Antibody mutations against the flagellar protein FliT

Target, FliT from Amphritea (possibly a single domain of it): MFEIIRQAFELTKQMLAAVEQNNWDEVQRLQLARQQLMQQSETLPAPTDKPTSERISQLVIAMQEMNTHIAPLLQQRRQALIKESLQNNKGRKMAKAYKTP

Starting antibody Fv: VH: QVQLQQSGAELVRPGTSVKVSCKASGYIFDDFLMEWIKQRPGQGLEWIGVIFSGVPFKNYNEKFRVKATLTADKSSSTAYMQLSSLTSDDSAVYFCARGLFSYWGQGTLVTVSA VL: DIVMTQAAPSVPVTPGESVSISCRSSKSLVDSDGNTALFWFLQRPGQSPQVLIYRGSNRASGVPDRFSGSGSGTAFTLRISRVEAEDVGVYYCMQTREASFTFGSGTRLEIK

Predicted structure:
């Protein structure tokens, strides 16, 4: 478990840097990689010793702090892409486009 | 807007169990920890534990390791805390808080009465 | 467990003046990155706690600059300048250096 969470932490750190550089292809790649790591961890047993649990707790806290900076920028990027897509499809009315944020 | 909506007050008998819910909205539930905090009337705060639904990670205050069970349902963005073998010492307000303690639920009063 | 001590159970203050609230830890709160793993909270009457300061000195979003945190190692101070009526409540420090996270016993701010 610790190694998977440590890798997720490193990917989150790379995502923060990529977001700050507007490298959105890299952000998308990193999001998928992190999601796959988190899915792999779902079958793992919880750690049983306190030192390992403490190290994991500190990593997850640090990841969370980075996520508070990443999340609003991703949301802004998604809204910008939706707006651009709607403008490129002038003359089309798509009900699904209005249902997506 | 981030919101944490907790379930309503509970009046329960000693020796039973209770399950408190904390429904999250306005953010990606799997990206953040959920903390649970106890406050007995007129007293300070105690940290119960934390759950992270993004990975199967939980950590408990040793004082609460047997008393409390933390779970989460990703599909409903809801965290749960079950308290078992209730005694009068478990009578308190229980809060959920999103990680880094930046957003708190409104609290759930649990009263254990014979 | 790290013991967090707030020696003063209450502090009276006249509106417009400044006050300091103290907190001590039984162990250093400096983590491996050099950050101070300390939070300050305010709980107003009838409300949930709210974060004021994280990492010992960083103000949370929306917190006025008249609130400041200082200290390192094992001794910490929350300073409130130009105290206002809405500052009434109980102030808690909390460490996140080690699980189990622990709170101080709280210091009530009383305005005359």
């Amino acid at each position: 478990m610790f190694e998977i969470i440590r890798q997720a932490f490193e990917l989150t750190k790379q995502m923060l840097a990529a977001v700050e550089q507007n490298n959105w292809d890299e952000v998308q790649r990193l999001q998928l990689a992190r999601q796959q790591l988190m899915q792999q961890s779902e079958t793992l047993p919880a750690p049983t010793d306190k030192p390992t649990s403490e190290r994991i707790s500190q990593l997850v806290i640090a990841m969370q702090e980075m996520n508070t900076h990443i999340a609003p920028l991703l949301q802004q990027r998604r809204q910008a892409l939706i707006k651009e897509s709607l403008q490129n499809n002038k003359g089309r009315k798509m009900a699904k486009a209005y249902k997506t944020p | 807007q981030v919101q944490l909506q907790q379930s309503g007050a509970e009046l329960v008998r000693p020796g039973t169990s209770v399950k408190v819910s904390c429904k999250a909205s306005g953010y990606i539930f799997d990206d953040f920890l959920m903390e649970w905090i106890k406050q007995r009337p007129g007293q300070g705060l105690e940290w119960i534990g934390v759950i992270f639904s993004g990975v199967p990670f939980k950590n408990y205050n040793e004082k609460f390791r047997v008393k409390a069970t933390l779970t989460a349902d990703k599909s409903s963005s809801t965290a749960y805390m079950q308290l078992s073998s209730l005694t009068s010492d478990d009578s308190a307000v229980y809060f959920c808080a999103r990680g880094l303690f930046s957003y708190w639920g409104q609290g759930t009063l649990v009263t254990v009465s014979a | 467990d790290i013991v967090m001590t707030q020696a003063a159970p209450s502090v009276p203050v006249t509106p417009g003046e400044s006050v300091s609230i103290s907190c001590r830890s039984s162990k250093s709160l400096v983590d491996s990155d050099g950050n101070t793993a300390l939070f300050w909270f305010l709980q107003r009457p009838g409300q949930s706690p709210q974060v004021l300061i994280y990492r010992g000195s960083n103000r949370a979003s929306g917190v006025p600059d008249r609130f400041s945190g200082s200290g390192s190692g094992t001794a910490f101070t929350l300073r409130i300048s130009r105290v206002e009526a809405e500052d009434v409540g109980v102030y808690y420090c909390m460490q996140t250096r080690e699980a189990s996270f622990t709170f101080g016993s709280g210091t009530r701010l009383e305005i005359k």

The site is mostly helical. In the starting model, the heavy chain covers a largely nonpolar patch around I5, M38, I56 and V60 and reaches the polar R34, Q64, E65 and N67, while the light chain meets E54, Q58, I61 and E65.

Antibody residues carry H: (heavy) or L: (light) and are numbered sequentially along each chain; residues without a prefix belong to FliT. Every structure and outcome here comes from a computer model, with nothing measured in the lab. Each mutant is built on and compared with the best design so far, called the parent.

1. What happens when H:F32H is paired with L:A99S? H:F32, in CDR-H1, lies against Q64 and N67, and L:A99, in CDR-L3, makes a backbone hydrogen bond with E54. Prediction: the mutant binds worse. The model cannot place it reliably. Histidine's smaller, more polar ring may pack less well, but either mutation could be responsible.

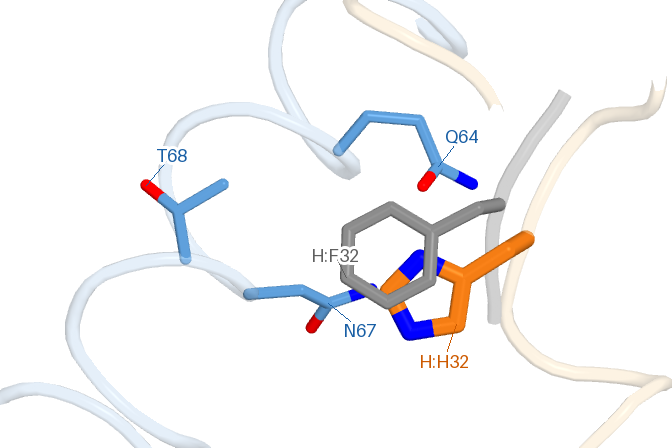
H:F32H near Q64, N67 and T68, with the old side chain in gray, the new one in orange and target residues in blue. Dashes in these pictures mark polar contacts in a single prediction; only those that persist from model to model count as bonds in the text.

2. How does H:F32Y fare? It adds a hydroxyl to the ring resting on Q64 and N67. Prediction: affinity falls. No trustworthy binding geometry emerges, but this spot may prefer a ring without polar atoms, which are costly to bury unpaired.

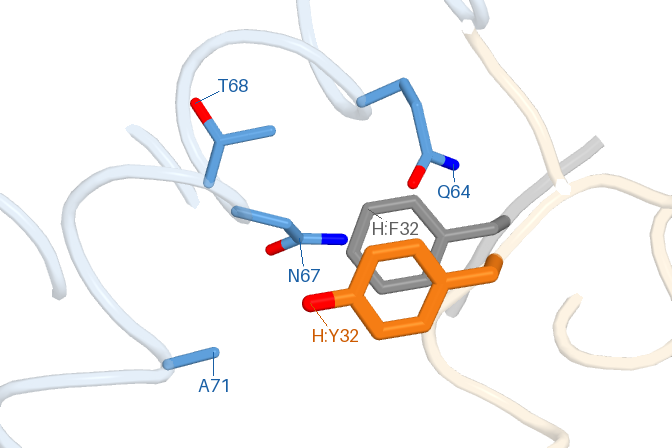
H:F32Y with Q64, N67, T68 and A71.

3. What does H:G54S do in CDR-H2? The glycine only grazes M38. Prediction: the modelled interaction is essentially unchanged, and the parent stays. Serine does pack against M38, though so small and polar a side chain probably gains little from a methionine.

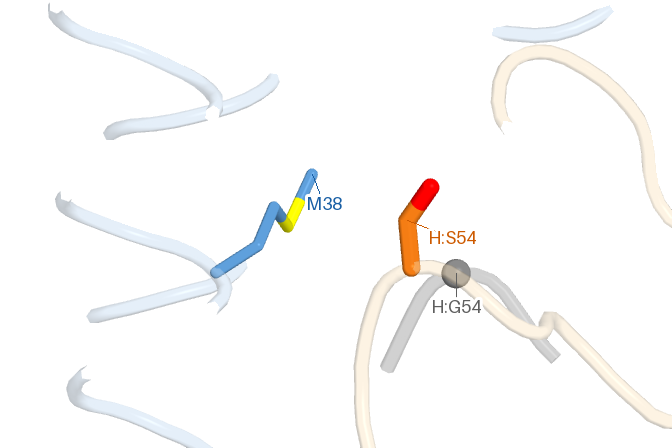
H:G54S beside M38.

4. How does CDR-H3 respond to H:L100S? The leucine sits against Q64 and E65. Prediction: the mutant underperforms in silico. Its placement is uncertain. Glutamine and glutamate have nonpolar stems, which leucine can cover and serine is probably too short to reach.

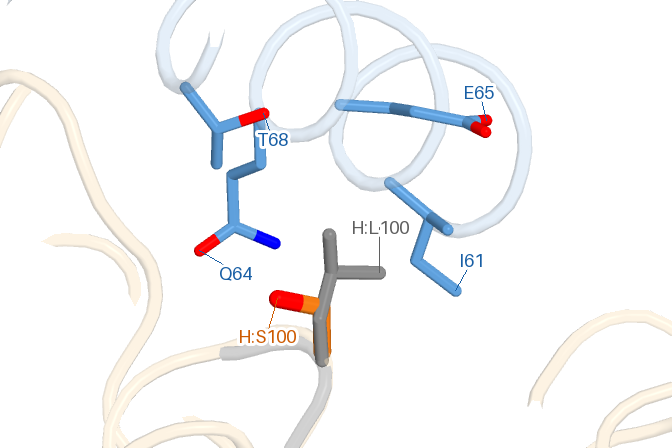
H:L100S with I61, Q64, E65 and T68.

5. What is the effect of H:N59T? This CDR-H2 asparagine lightly touches S57. Prediction: the modelled interaction gets weaker. There is no dependable complex to inspect, and so faint a contact explains little, although the length and amide group of asparagine may matter.

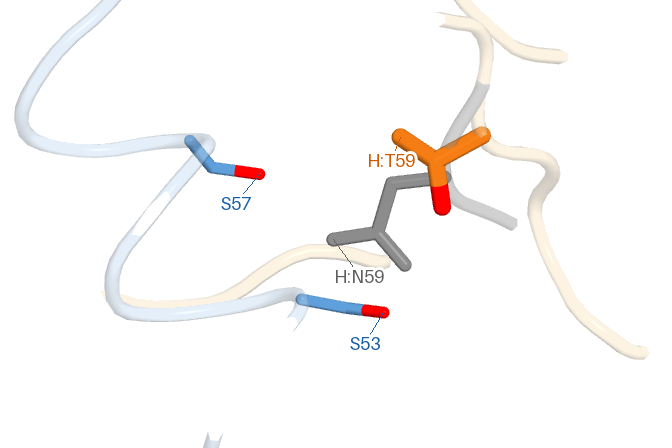
H:N59T near S53 and S57.

6. What about H:G99T in CDR-H3? The glycine just brushes Q64. Prediction: by the model, this mutant is less likely to bind. It finds no convincing position on FliT. A side chain here may crowd the loop or disfavor a backbone shape that glycine allows.

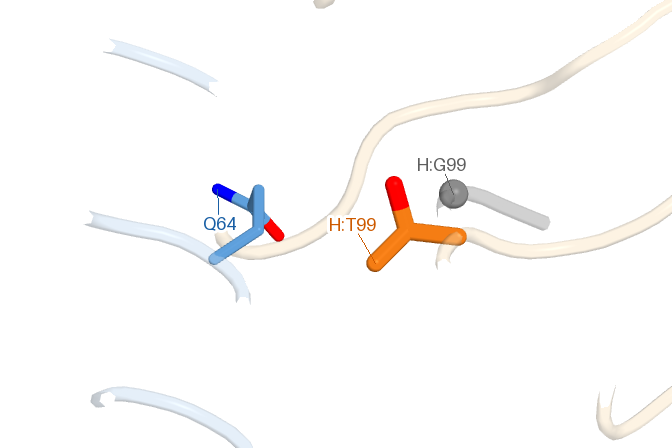
H:G99T beside Q64.

7. What do H:P56T and H:F57M do together? In CDR-H2, the proline packs against M1, S41 and E42, and the phenylalanine against I56 and S57. Prediction: affinity drops. The binding mode is left unresolved. The loop gives up both a backbone restraint and an aromatic face, and this mutant cannot separate the two.

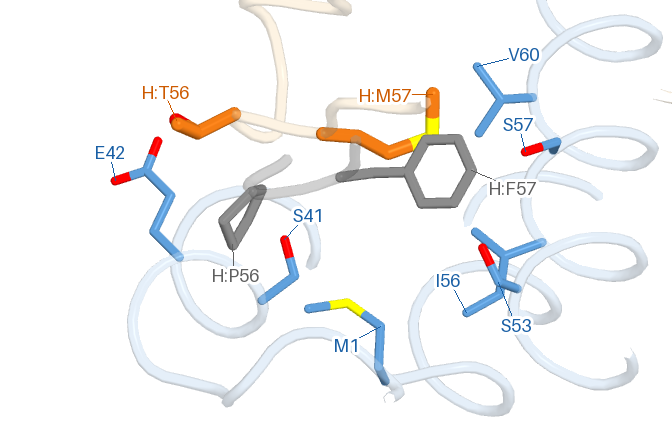
H:P56T and H:F57M with M1, S41, E42, S53, I56, S57 and V60.

8. How does H:V55L combine with L:R97Q? H:V55, in CDR-H2, nestles among I5, M38 and S41, while L:R97, in CDR-L3, has a backbone hydrogen bond with Q58. Prediction: the pair underperforms in silico. The model offers no reliable arrangement. Leucine might overfill the valine's niche, or the loss of arginine's charge might matter.

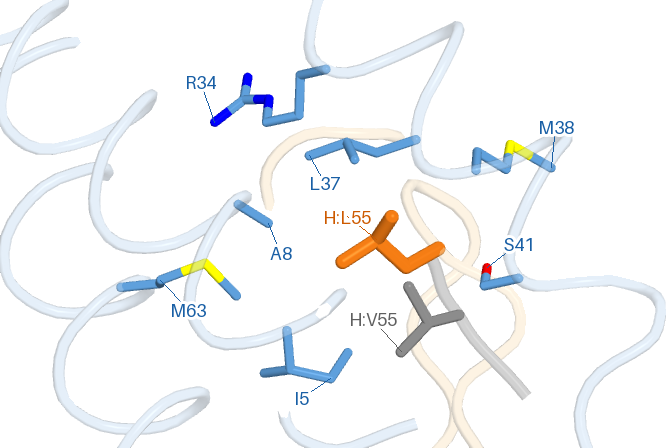
H:V55L among I5, A8, R34, L37, M38, S41 and M63.

9. What does H:F57M do alone? It replaces the ring on I56 and S57 with a flexible, still nonpolar chain. Prediction: the mutant binds worse. Again the complex is poorly defined. This mutation could account for mutant 7 by itself, and it suggests that the broad, rigid shape of phenylalanine counts along with its hydrophobicity.

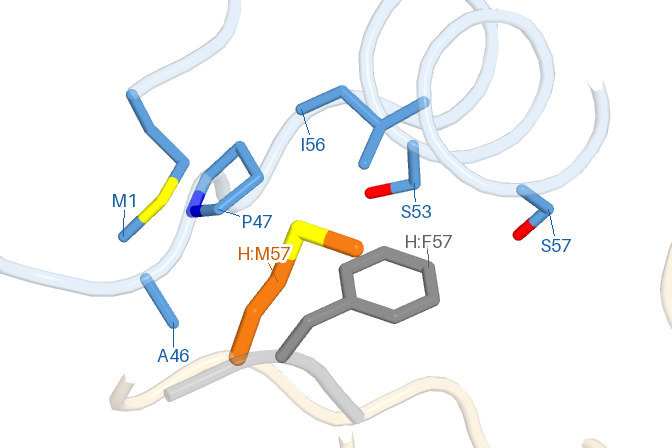
H:F57M with M1, A46, P47, S53, I56 and S57.

10. What comes of L:D31L with L:A37Q? Neither CDR-L1 residue touches FliT consistently in the parent. Prediction: affinity rises, and this becomes the new parent, with both mutations carried forward. L:L31 now grazes Q58, and L:Q37 grazes Q58 and I61. Extra reach may help, as may removing a negative charge from a chain facing E54 and E65. These light contacts only partly explain the result, and neither mutation can be credited alone.

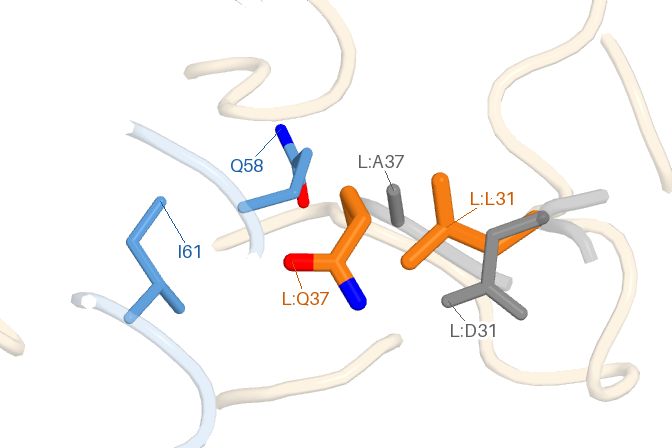
L:D31L and L:A37Q near Q58 and I61.

11. What does H:L33T change in CDR-H1? The leucine packs on V60 and Q64 and makes a backbone hydrogen bond with Q64. Prediction: the modelled interaction gets much stronger, so this mutant takes over as parent. Threonine gives up V60, but keeps the packing and backbone bond with Q64 and adds a side-chain hydrogen bond to it. Elsewhere, H:D31 settles against N67, and H:N59 loses a hydrogen bond to S57. A compact hydroxyl-bearing residue likely suits the glutamine's amide better than leucine does.

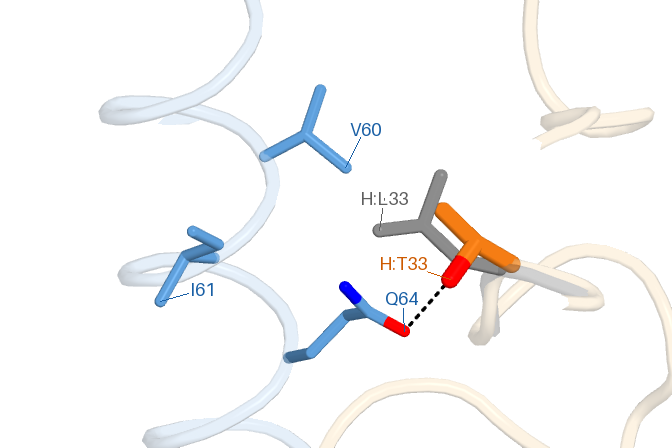
H:L33T with V60, I61 and Q64.

12. How do H:N59S and H:G99L fare together? In the current parent, H:N59 barely reaches S53 and H:G99 skims Q64. Prediction: affinity falls sharply. Neither new residue keeps a steady contact with FliT, although H:F52 picks up M63. As in mutant 6, a side chain at H:99 may disturb CDR-H3, but H:N59 has also fared poorly when replaced, so the cause stays open.

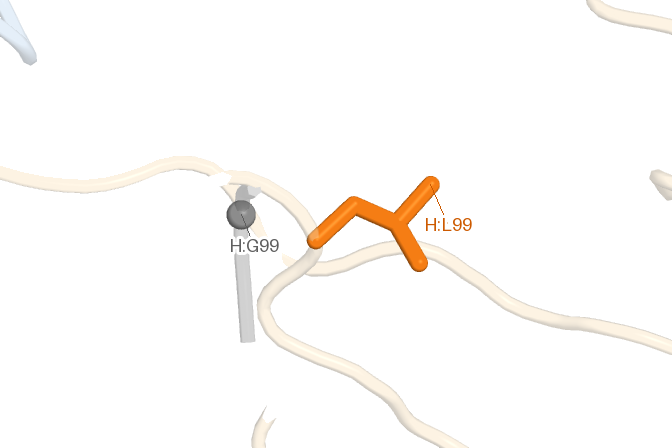
H:G99L, with the old binder overlaid on the new pose and no target residue near enough to draw.

13. What happens with H:G54F? The glycine now makes glancing contact with M38 and S41. Prediction: the mutant outperforms in silico and becomes the parent. The ring packs on A8, R34 and M38, and the residue forms a backbone hydrogen bond with S41. H:D30 gains a backbone hydrogen bond with R34 and packs on M38, while H:F52 reaches I5. In exchange, H:V55 leaves M38, H:P56 leaves E42, and the salt bridge from H:K74 to E42 breaks. Phenylalanine probably fills a nonpolar hollow that serine was too small to exploit.

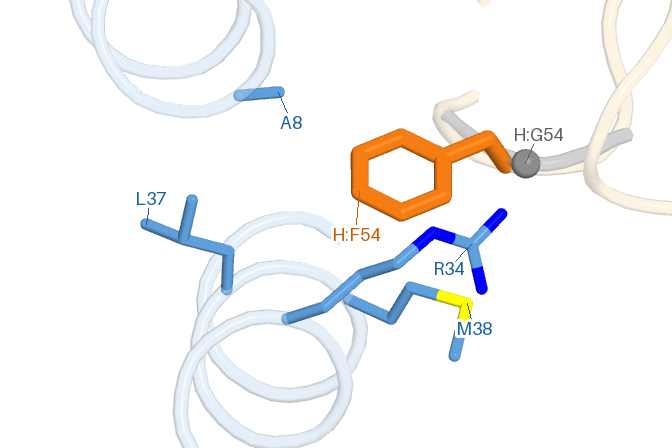
H:G54F with A8, R34, L37 and M38.

14. What does H:F57D do? In this parent, the ring lies against M1, S53 and I56. Prediction: by the model, binding becomes less likely. Aspartate only brushes A46, P47 and S53. H:F54 trades A8 for E42 and the H:K74 salt bridge returns, but H:F52 loses I5 and H:D30 loses its bond with R34. Together with the methionine result, this suggests that the ring helps seat CDR-H2 and that a short, charged side chain is a poor substitute.

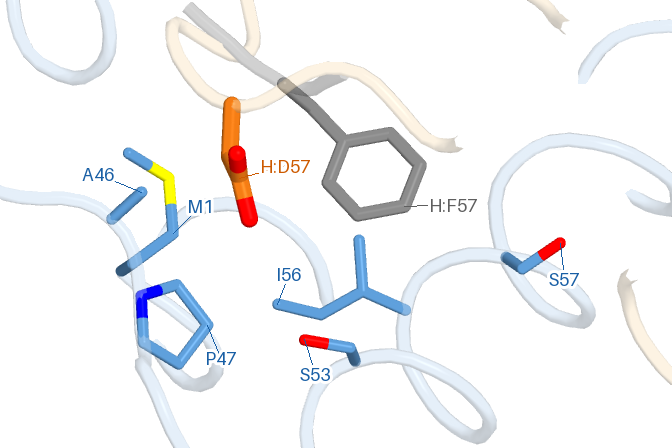
H:F57D with M1, A46, P47, S53, I56 and S57.

15. What is the effect of L:A99N? The alanine's link to E54 is a backbone hydrogen bond. Prediction: affinity stays about level, and the parent is kept. Asparagine preserves that bond and adds packing on E54, while H:F52 loses touch with I5. The backbone interaction may matter more here than the side chain.

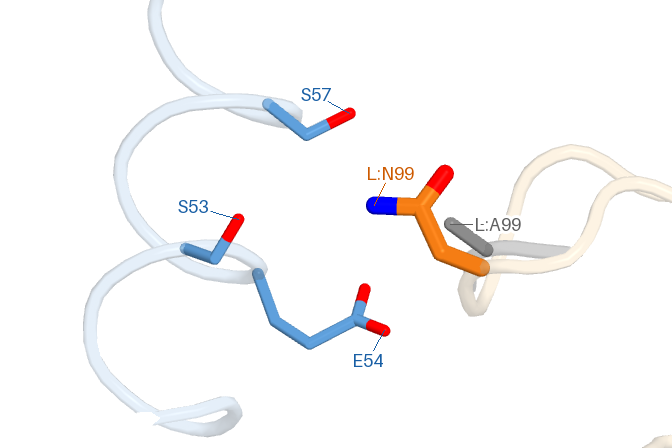
L:A99N near S53, E54 and S57.

The best design overall is mutant 13, carrying H:L33T, H:G54F, L:D31L and L:A37Q. It is predicted to bind far better than the starting antibody, and the model is confident in its interface.

Final sequence: VH: QVQLQQSGAELVRPGTSVKVSCKASGYIFDDFTMEWIKQRPGQGLEWIGVIFSFVPFKNYNEKFRVKATLTADKSSSTAYMQLSSLTSDDSAVYFCARGLFSYWGQGTLVTVSA VL: DIVMTQAAPSVPVTPGESVSISCRSSKSLVLSDGNTQLFWFLQRPGQSPQVLIYRGSNRASGVPDRFSGSGSGTAFTLRISRVEAEDVGVYYCMQTREASFTFGSGTRLEIK

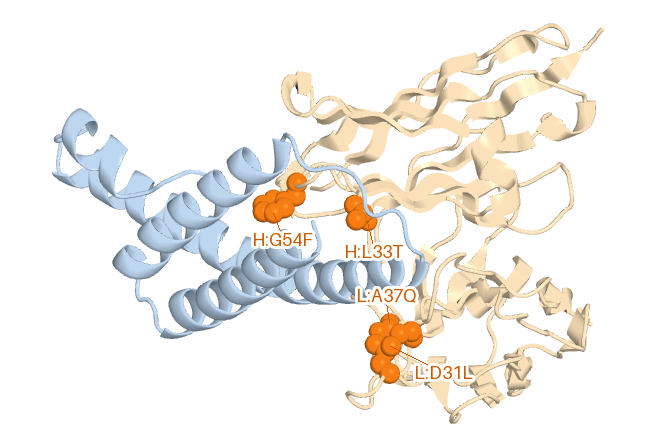
The final complex, with FliT in pale blue, the antibody in pale orange and side chains that differ from the start as orange spheres.

So what does FliT want from a binder? The predictions favor a nonpolar, aromatic-rich CDR-H2: phenylalanine at H:54 against A8, R34 and M38, and at H:57 against M1, S53 and I56. H:F52, H:V55 and H:P56 complete that surface, though none was mutated alone. Around Q64, they favor a small hydrogen-bonding threonine at H:33, flanked by nonpolar H:F32 and H:L100. H:D31, never varied, supplies a salt bridge to R34.

The modelled light chain holds E54 and Q58 mainly through backbone hydrogen bonds from L:T96, L:R97 and L:A99, and L:L31 and L:Q37 are favored as a pair. The predictions argue against polar rings at H:32, methionine or aspartate at H:57, and serine at H:100. They also favor leaving H:N59 and H:G99 alone, however little those residues appear to touch.